Designing a minibinder against an ArnR1-like winged helix-turn-helix protein

The site on this ArnR1-like winged helix-turn-helix domain-containing protein from Nitrososphaerota posed a problem of mixed chemistry. Its largely helical surface set leucine, isoleucine, valine and phenylalanine among lysines and arginines, so a 77-residue binder had to contend with oily and charged groups side by side. Every structure and binding outcome here came from computation, and none from experiment.

Target sequence: MKYRDRNEIIAQILESANGNRVRLTKIMYDVYLSHTLTKEYVRLLIEKGLIEYLDGERTFKTTVKGMNFLRIHDRVQGLIVGTPTWPRAQEKGSFL

Starting binder: SIEDIIQMLKDLPEFLDPFLDFLHDGTGVEKARRILERLVKKFPKFKELLELFEEIVPKVEEAMKKEEEESGGSSNQ

A model of the two together, with the target as the first chain:
Amino acid sequence: MKYRDRNEIIAQILESANGNRVRLTKIMYDVYLSHTLTKEYVRLLIEKGLIEYLDGERTFKTTVKGMNFLRIHDRVQGLIVGTPTWPRAQEKGSFL
Amino acid sequence: SIEDIIQMLKDLPEFLDPFLDFLHDGTGVEKARRILERLVKKFPKFKELLELFEEIVPKVEEAMKKEEEESGGSSNQ
């Protein structure tokens, strides 16, 4: 089974938990995923070391490894979008 | 040139998989680098992505080494 937007979902989860500790419900809200699917992604990201979990607070925070994935993912997205004649696309479109 | 853009869009996701492997367990860095170097040959604008990748790789390797050395304690960094 192929999840072409899988890396985008991962990036959105990592961005939601970047900088501040957050609860699962904030991640769910930011990423628009079901509770079950969000838990599965977060568990996988914890396993890979991209996000960390604090038991006592029941919060998540993106790790340094996760931030480095975000840096690469953001640069990839910027290079895909290119530099169209749009004057900054009015903050809505960043592709073309 | 449209064909080149389409090929670029296929190759870029292919690079991310070995990069994720590298972040997870240190494998895949050679494969990720080869894909990026091939992209840079075709599209010089991707040189900045290769440079970012080469900046990140030693940082991740250093962090992984610290985790192994400090697995029994904590570190303020």

The binder met the target through its first and third helices. Each trial edited the parent sequence, meaning the best design up to that point, and was compared with it. Edits always refer to binder residues.

Trial 1 made L12H in the first helix, where the leucine lay against target V76 and I80. Were this edit adopted, the target was predicted to be held far more weakly. The variant could not be placed reliably on the target. A polar imidazole was probably a poor partner for two aliphatic side chains that offered it no hydrogen bonds.

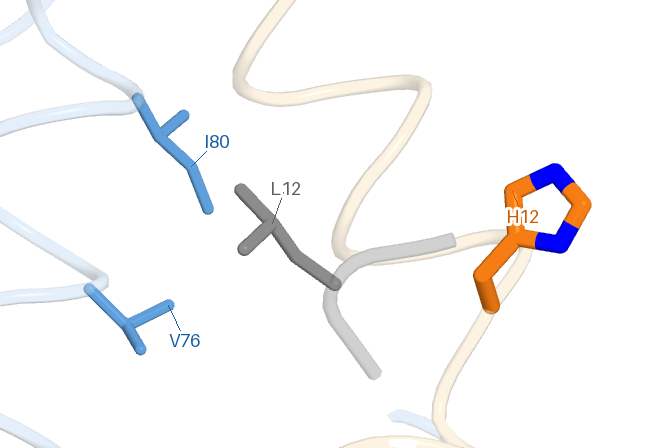
L12H, overlaid on the parent's pose, beside target V76 and I80, with the old side chain gray, the new one orange and target residues blue. Here and below, any dashes link polar atoms that lie close in one sampled model; the text counts only contacts that most of the models share.

Trial 2 combined H24M/L52R. The first-helix histidine had touched target K48, and the third-helix leucine had rested against target R71, I72 and R75. Given this pair, the model expected greatly diminished binding, and it found no dependable arrangement of the two proteins. An arginine set between two target arginines may have been repelled, though the loss of the histidine could also have mattered.

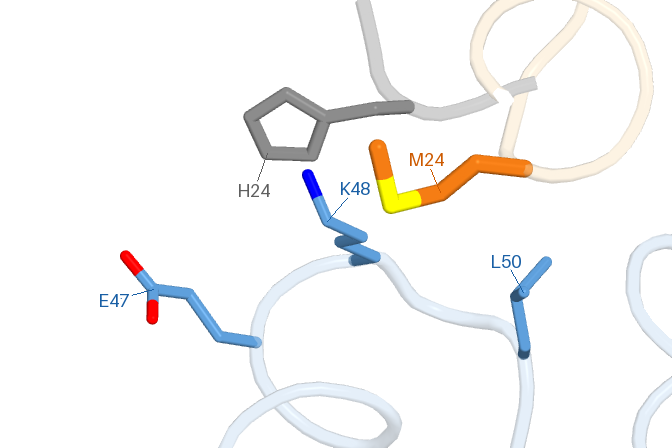
H24M, overlaid on the parent's pose, near target E47, K48 and L50.

Trial 3 tried L12M/L23I in the first helix. Binder L12 covered target V76 and I80, while L23 met target L50 and F69 and shared a backbone hydrogen bond with target K65. The thing to know about this pair was that it sharply weakened the predicted interaction, leaving the binder's position uncertain. Both replacements were hydrophobic, which suggested that shape mattered at one or both positions.

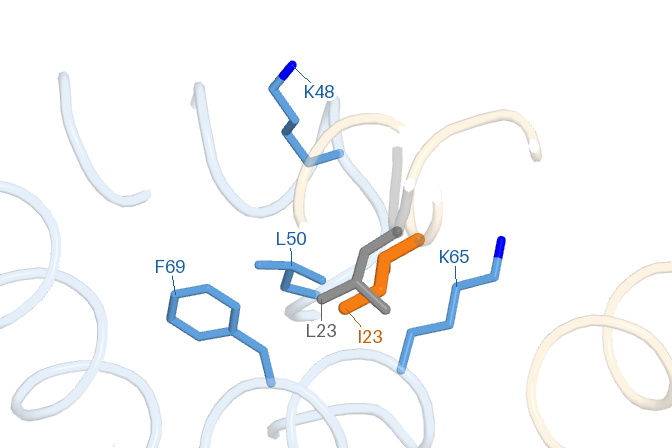
L23I with target K48, L50, K65 and F69.

Trial 4 made F19L/H24Y, also in the first helix. The phenylalanine had spanned target N68, F69 and I72, and the histidine had met target K48. With these edits in place, the modelled hold on the target was much weaker, and no trustworthy complex emerged. Leucine may have underfilled the ring's space, or tyrosine may have been too long for its position.

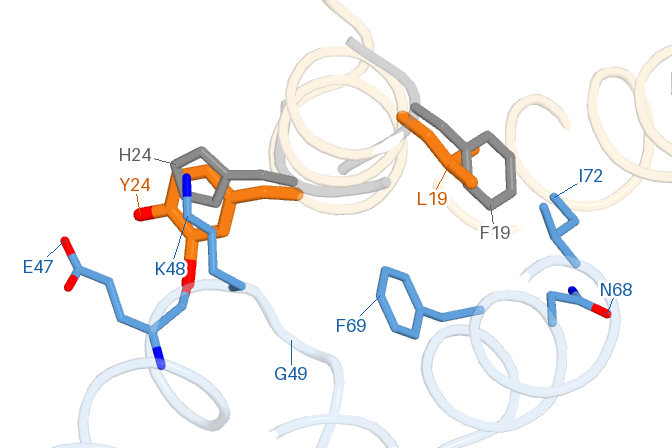
F19L and H24Y with target K48, N68, F69 and I72 among their neighbors.

Trial 5 paired L9K/L20A, replacing first-helix leucines that touched target I80 and F69, respectively. For this variant the model expected much poorer binding and could not settle on a placement. One edit brought charge to a nonpolar contact and the other removed most of a side chain, so either could have left oily target surface poorly covered.

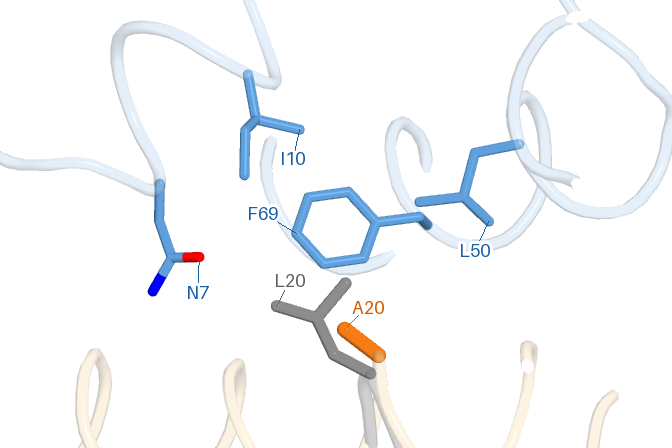
L20A with target N7, I10, L50 and F69.

Trial 6 made F19W alone, enlarging the ring that met target N68, F69 and I72. This edit weakened the predicted interaction. The tryptophan still reached F69 and I72 but no longer N68. Aromatic character apparently sufficed to keep the binder docked, while the larger indole seemed to fit less well.

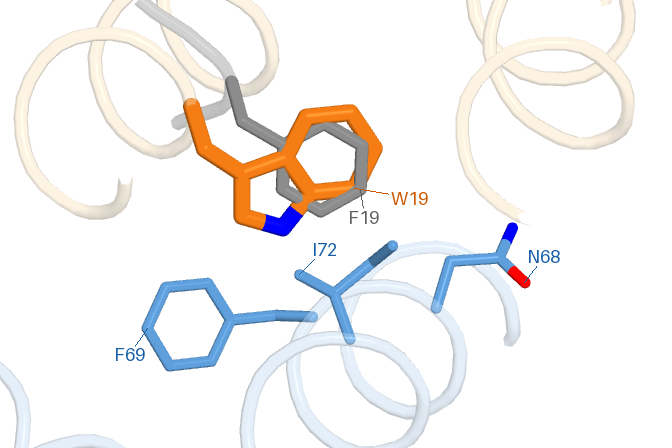
F19W with target N68, F69 and I72.

Trial 7 put F19R at the same position, facing target N68, F69 and I72. Had this edit been adopted, the computed grip on the target would have been far weaker. No reliable bound structure was obtained. Burying a charge against F69 and I72 was probably costly, and the contrast with tryptophan suggested that this spot tolerated extra bulk better than charge.

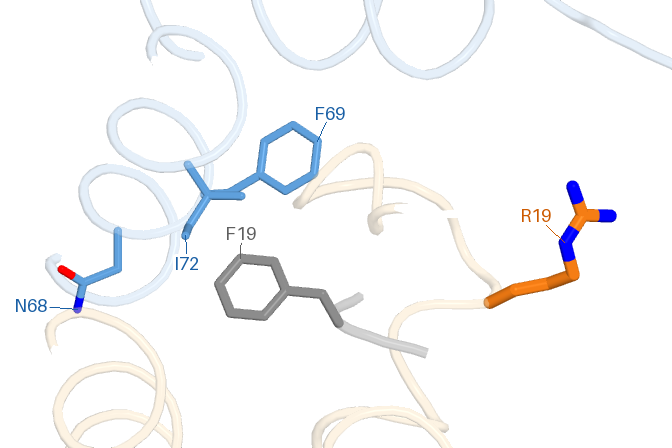
F19R, overlaid on the parent's pose, near target N68, F69 and I72.

Trial 8 combined M8F/K45V. The first-helix methionine only grazed target I80, whereas the third-helix lysine lay along target L79 and hydrogen-bonded to its backbone. Given these edits, predicted binding fell steeply and the docking became uncertain. Valine had neither the reach nor the side-chain donor to replace that lysine, although the new ring may have contributed too.

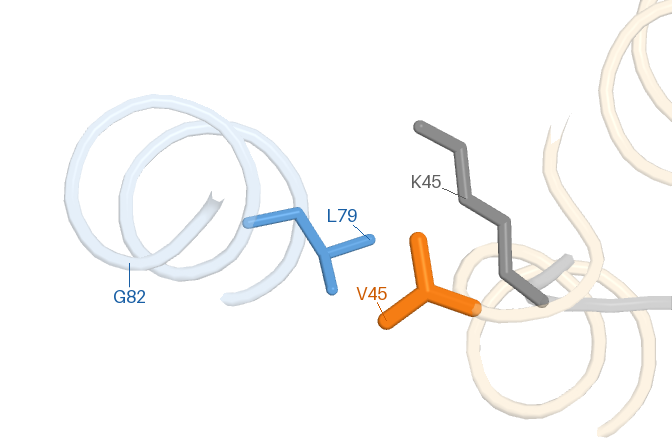
K45V with target L79 and G82.

Trial 9 made L16H/E48K. The first-helix leucine had touched target N7, and the third-helix glutamate had lain against target R75 and formed a salt bridge with it. The pair greatly weakened the modelled interaction, and the binder had no well-defined position. Charge reversal beside R75 was one plausible cause and a polar ring at position 16 another.

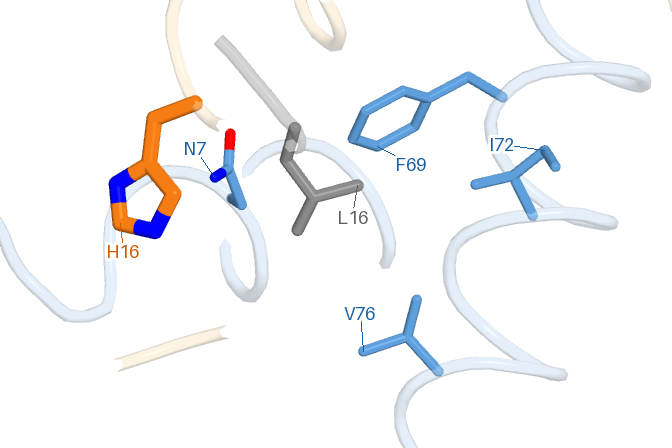
L16H, overlaid on the parent's pose, near target N7, F69, I72 and V76.

Trial 10 tried L50K/A63M in the third helix, where neither original residue kept a consistent contact with the target. With this pair adopted, the target was predicted to be held more tightly, and the variant became the parent sequence. Binder M63 reached target V64 and K65, and binder E48 gained a contact with target L79, while the new lysine made no lasting contact. The long, nonpolar methionine plausibly extended the interface, but neither edit was tested alone.

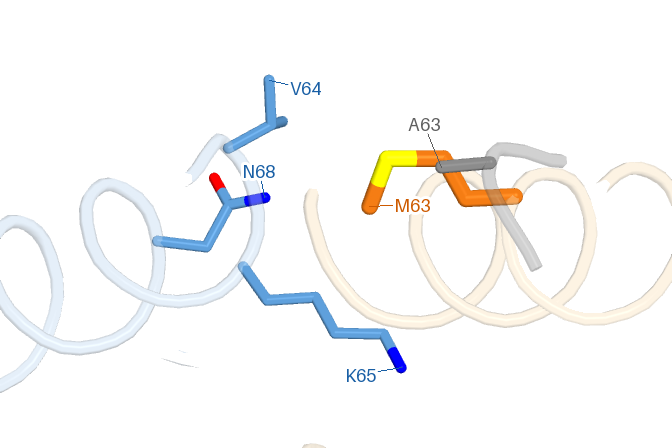
A63M with target V64, K65 and N68.

Trial 11 made L9F. This leucine had touched target I80 in the starting design but had no persistent contact in the current parent sequence. Given the edit, the model expected improved binding, and it was carried forward. The phenylalanine met target I80 and T83, although binder E48 lost its nonpolar contacts with target R75 and L79. The larger ring probably bridged a gap that leucine covered only inconsistently.

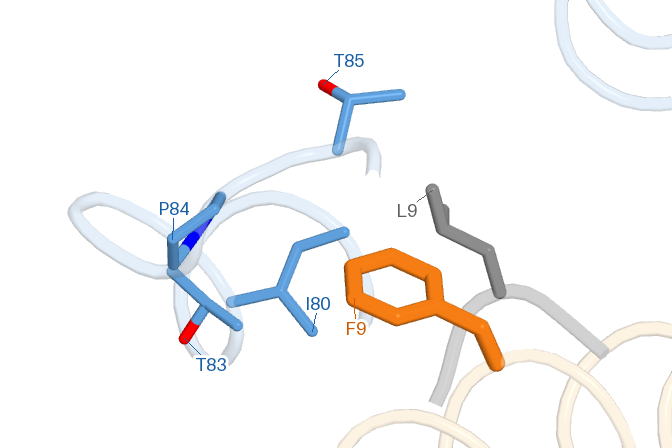
L9F with target I80, T83, P84 and T85.

Trial 12 combined F9L/M64R. The phenylalanine had covered target I80 and T83, and the third-helix methionine had leaned on target K65. The computed effect was a much weaker interaction. The restored leucine touched target W86 instead, and the arginine made no lasting contact. Undoing L9F probably accounted for part of the loss, and trading a nonpolar contact for a positive charge near K65 may have added to it.

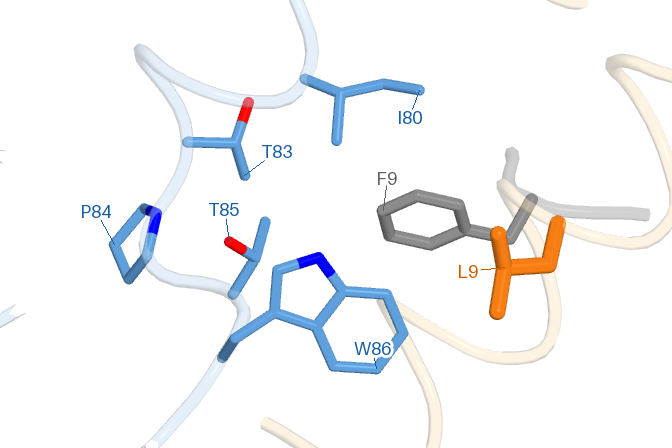
F9L with target I80, T83, P84, T85 and W86.

Trial 13 made L20M/L49Y. Binder L20 touched target F69, and L49, in the third helix, nestled among target I72, R75 and V76. Were these edits kept, the target was expected to be held far more weakly. The model offered no credible complex. Tyrosine may have crowded a space suited to leucine, though the flexible methionine could not be ruled out.

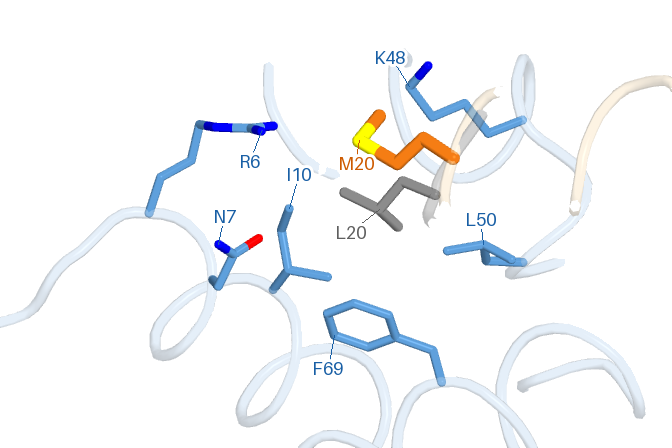
L20M, overlaid on the parent's pose, near target N7, I10, K48, L50 and F69.

Trial 14 paired F53M/E67Q in the third helix, where the old residues only brushed target I72 and K65, respectively. Given this pair, predicted binding was greatly diminished. The methionine still skimmed I72, and the glutamine had no stable contact. Such small contact changes did not explain so large a loss, though the ring may have supported the binder's own fold or the glutamate may have attracted K65.

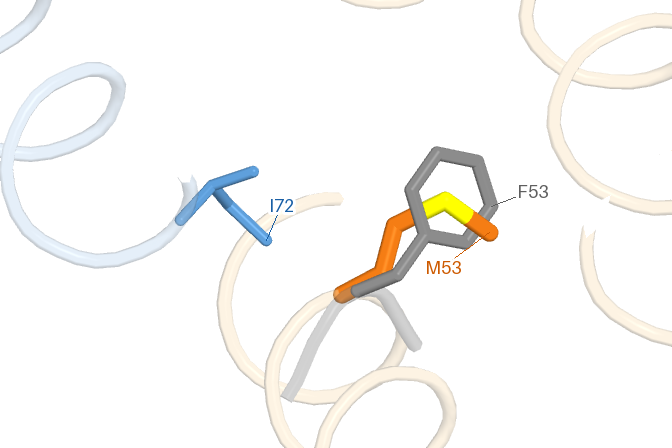
F53M beside target I72.

Trial 15 tested L16H by itself, replacing the leucine that touched target N7. On its own, this edit strongly weakened the modelled interaction. The histidine met target N7, F69 and V76, while binder D17 lost a salt bridge to target R6. Its additional neighbors were nonpolar, so they probably buried the imidazole without satisfying it. The result suggested that L16H could have explained trial 9 without any help from E48K.

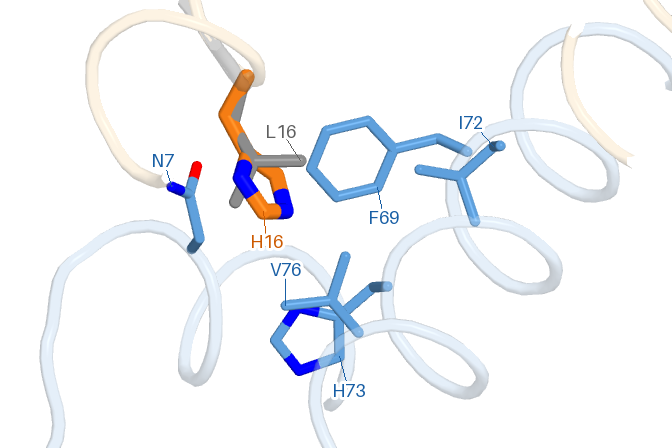
L16H with target N7, F69, I72, H73 and V76.

Trial 16 made L20I/E48Q. The leucine had touched target F69, and the glutamate had formed a salt bridge with target R75. With both edits adopted, the predicted hold on the target was tighter, and the variant became the parent sequence. The isoleucine met target K48 and L50 as well as F69, the glutamine made a hydrogen bond involving backbone with R75, and binder L23 gained side-chain contact with target K65. The branched isoleucine may have fitted this corner better, but the two edits shared the credit. The salt bridge was evidently dispensable in this combination.

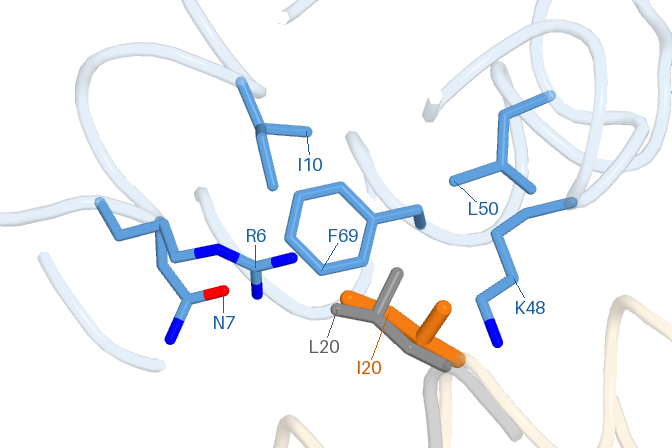
L20I with target R6, N7, I10, K48, L50 and F69.

That variant was the best design overall. It carried L9F/L20I/E48Q/L50K/A63M and was predicted to bind far better than the starting binder, with a confidently modelled interface.

Final binder: SIEDIIQMFKDLPEFLDPFIDFLHDGTGVEKARRILERLVKKFPKFKQLKELFEEIVPKVEEMMKKEEEESGGSSNQ

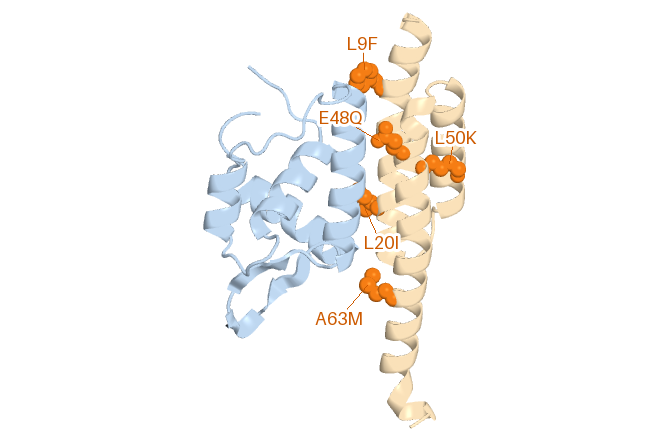
The whole final complex, with the target pale blue, the binder pale orange and side chains that differ from the start as orange spheres.

The predictions favored a nonpolar binder face laid along target F69, I72, V76, L79 and I80. On the first helix, single edits supported phenylalanine at position 9 against target I80, leucine at 12 against V76 and I80, leucine at 16 beside N7, and phenylalanine at 19 against F69 and I72. Binder I20 and L23 covered target L50 and F69. On the third helix, L49, L52 and I56 gathered around target I72 and the neighboring arginines, F46 met L79, and M63 reached V64 and K65. These latter preferences rested on paired edits or on contacts alone.

Polar groups served around that face in the final model. Binder D21 and E55 formed salt bridges with target K48 and R71, binder H24 and K45 hydrogen-bonded to the target backbone, and binder Q48 met target R75. The predictions argued most directly against histidine at binder positions 12 and 16 and against arginine or tryptophan at 19. Less directly, they advised against adding positive charge opposite the target's arginines and lysines, and against assuming that one hydrophobic side chain could stand in for another.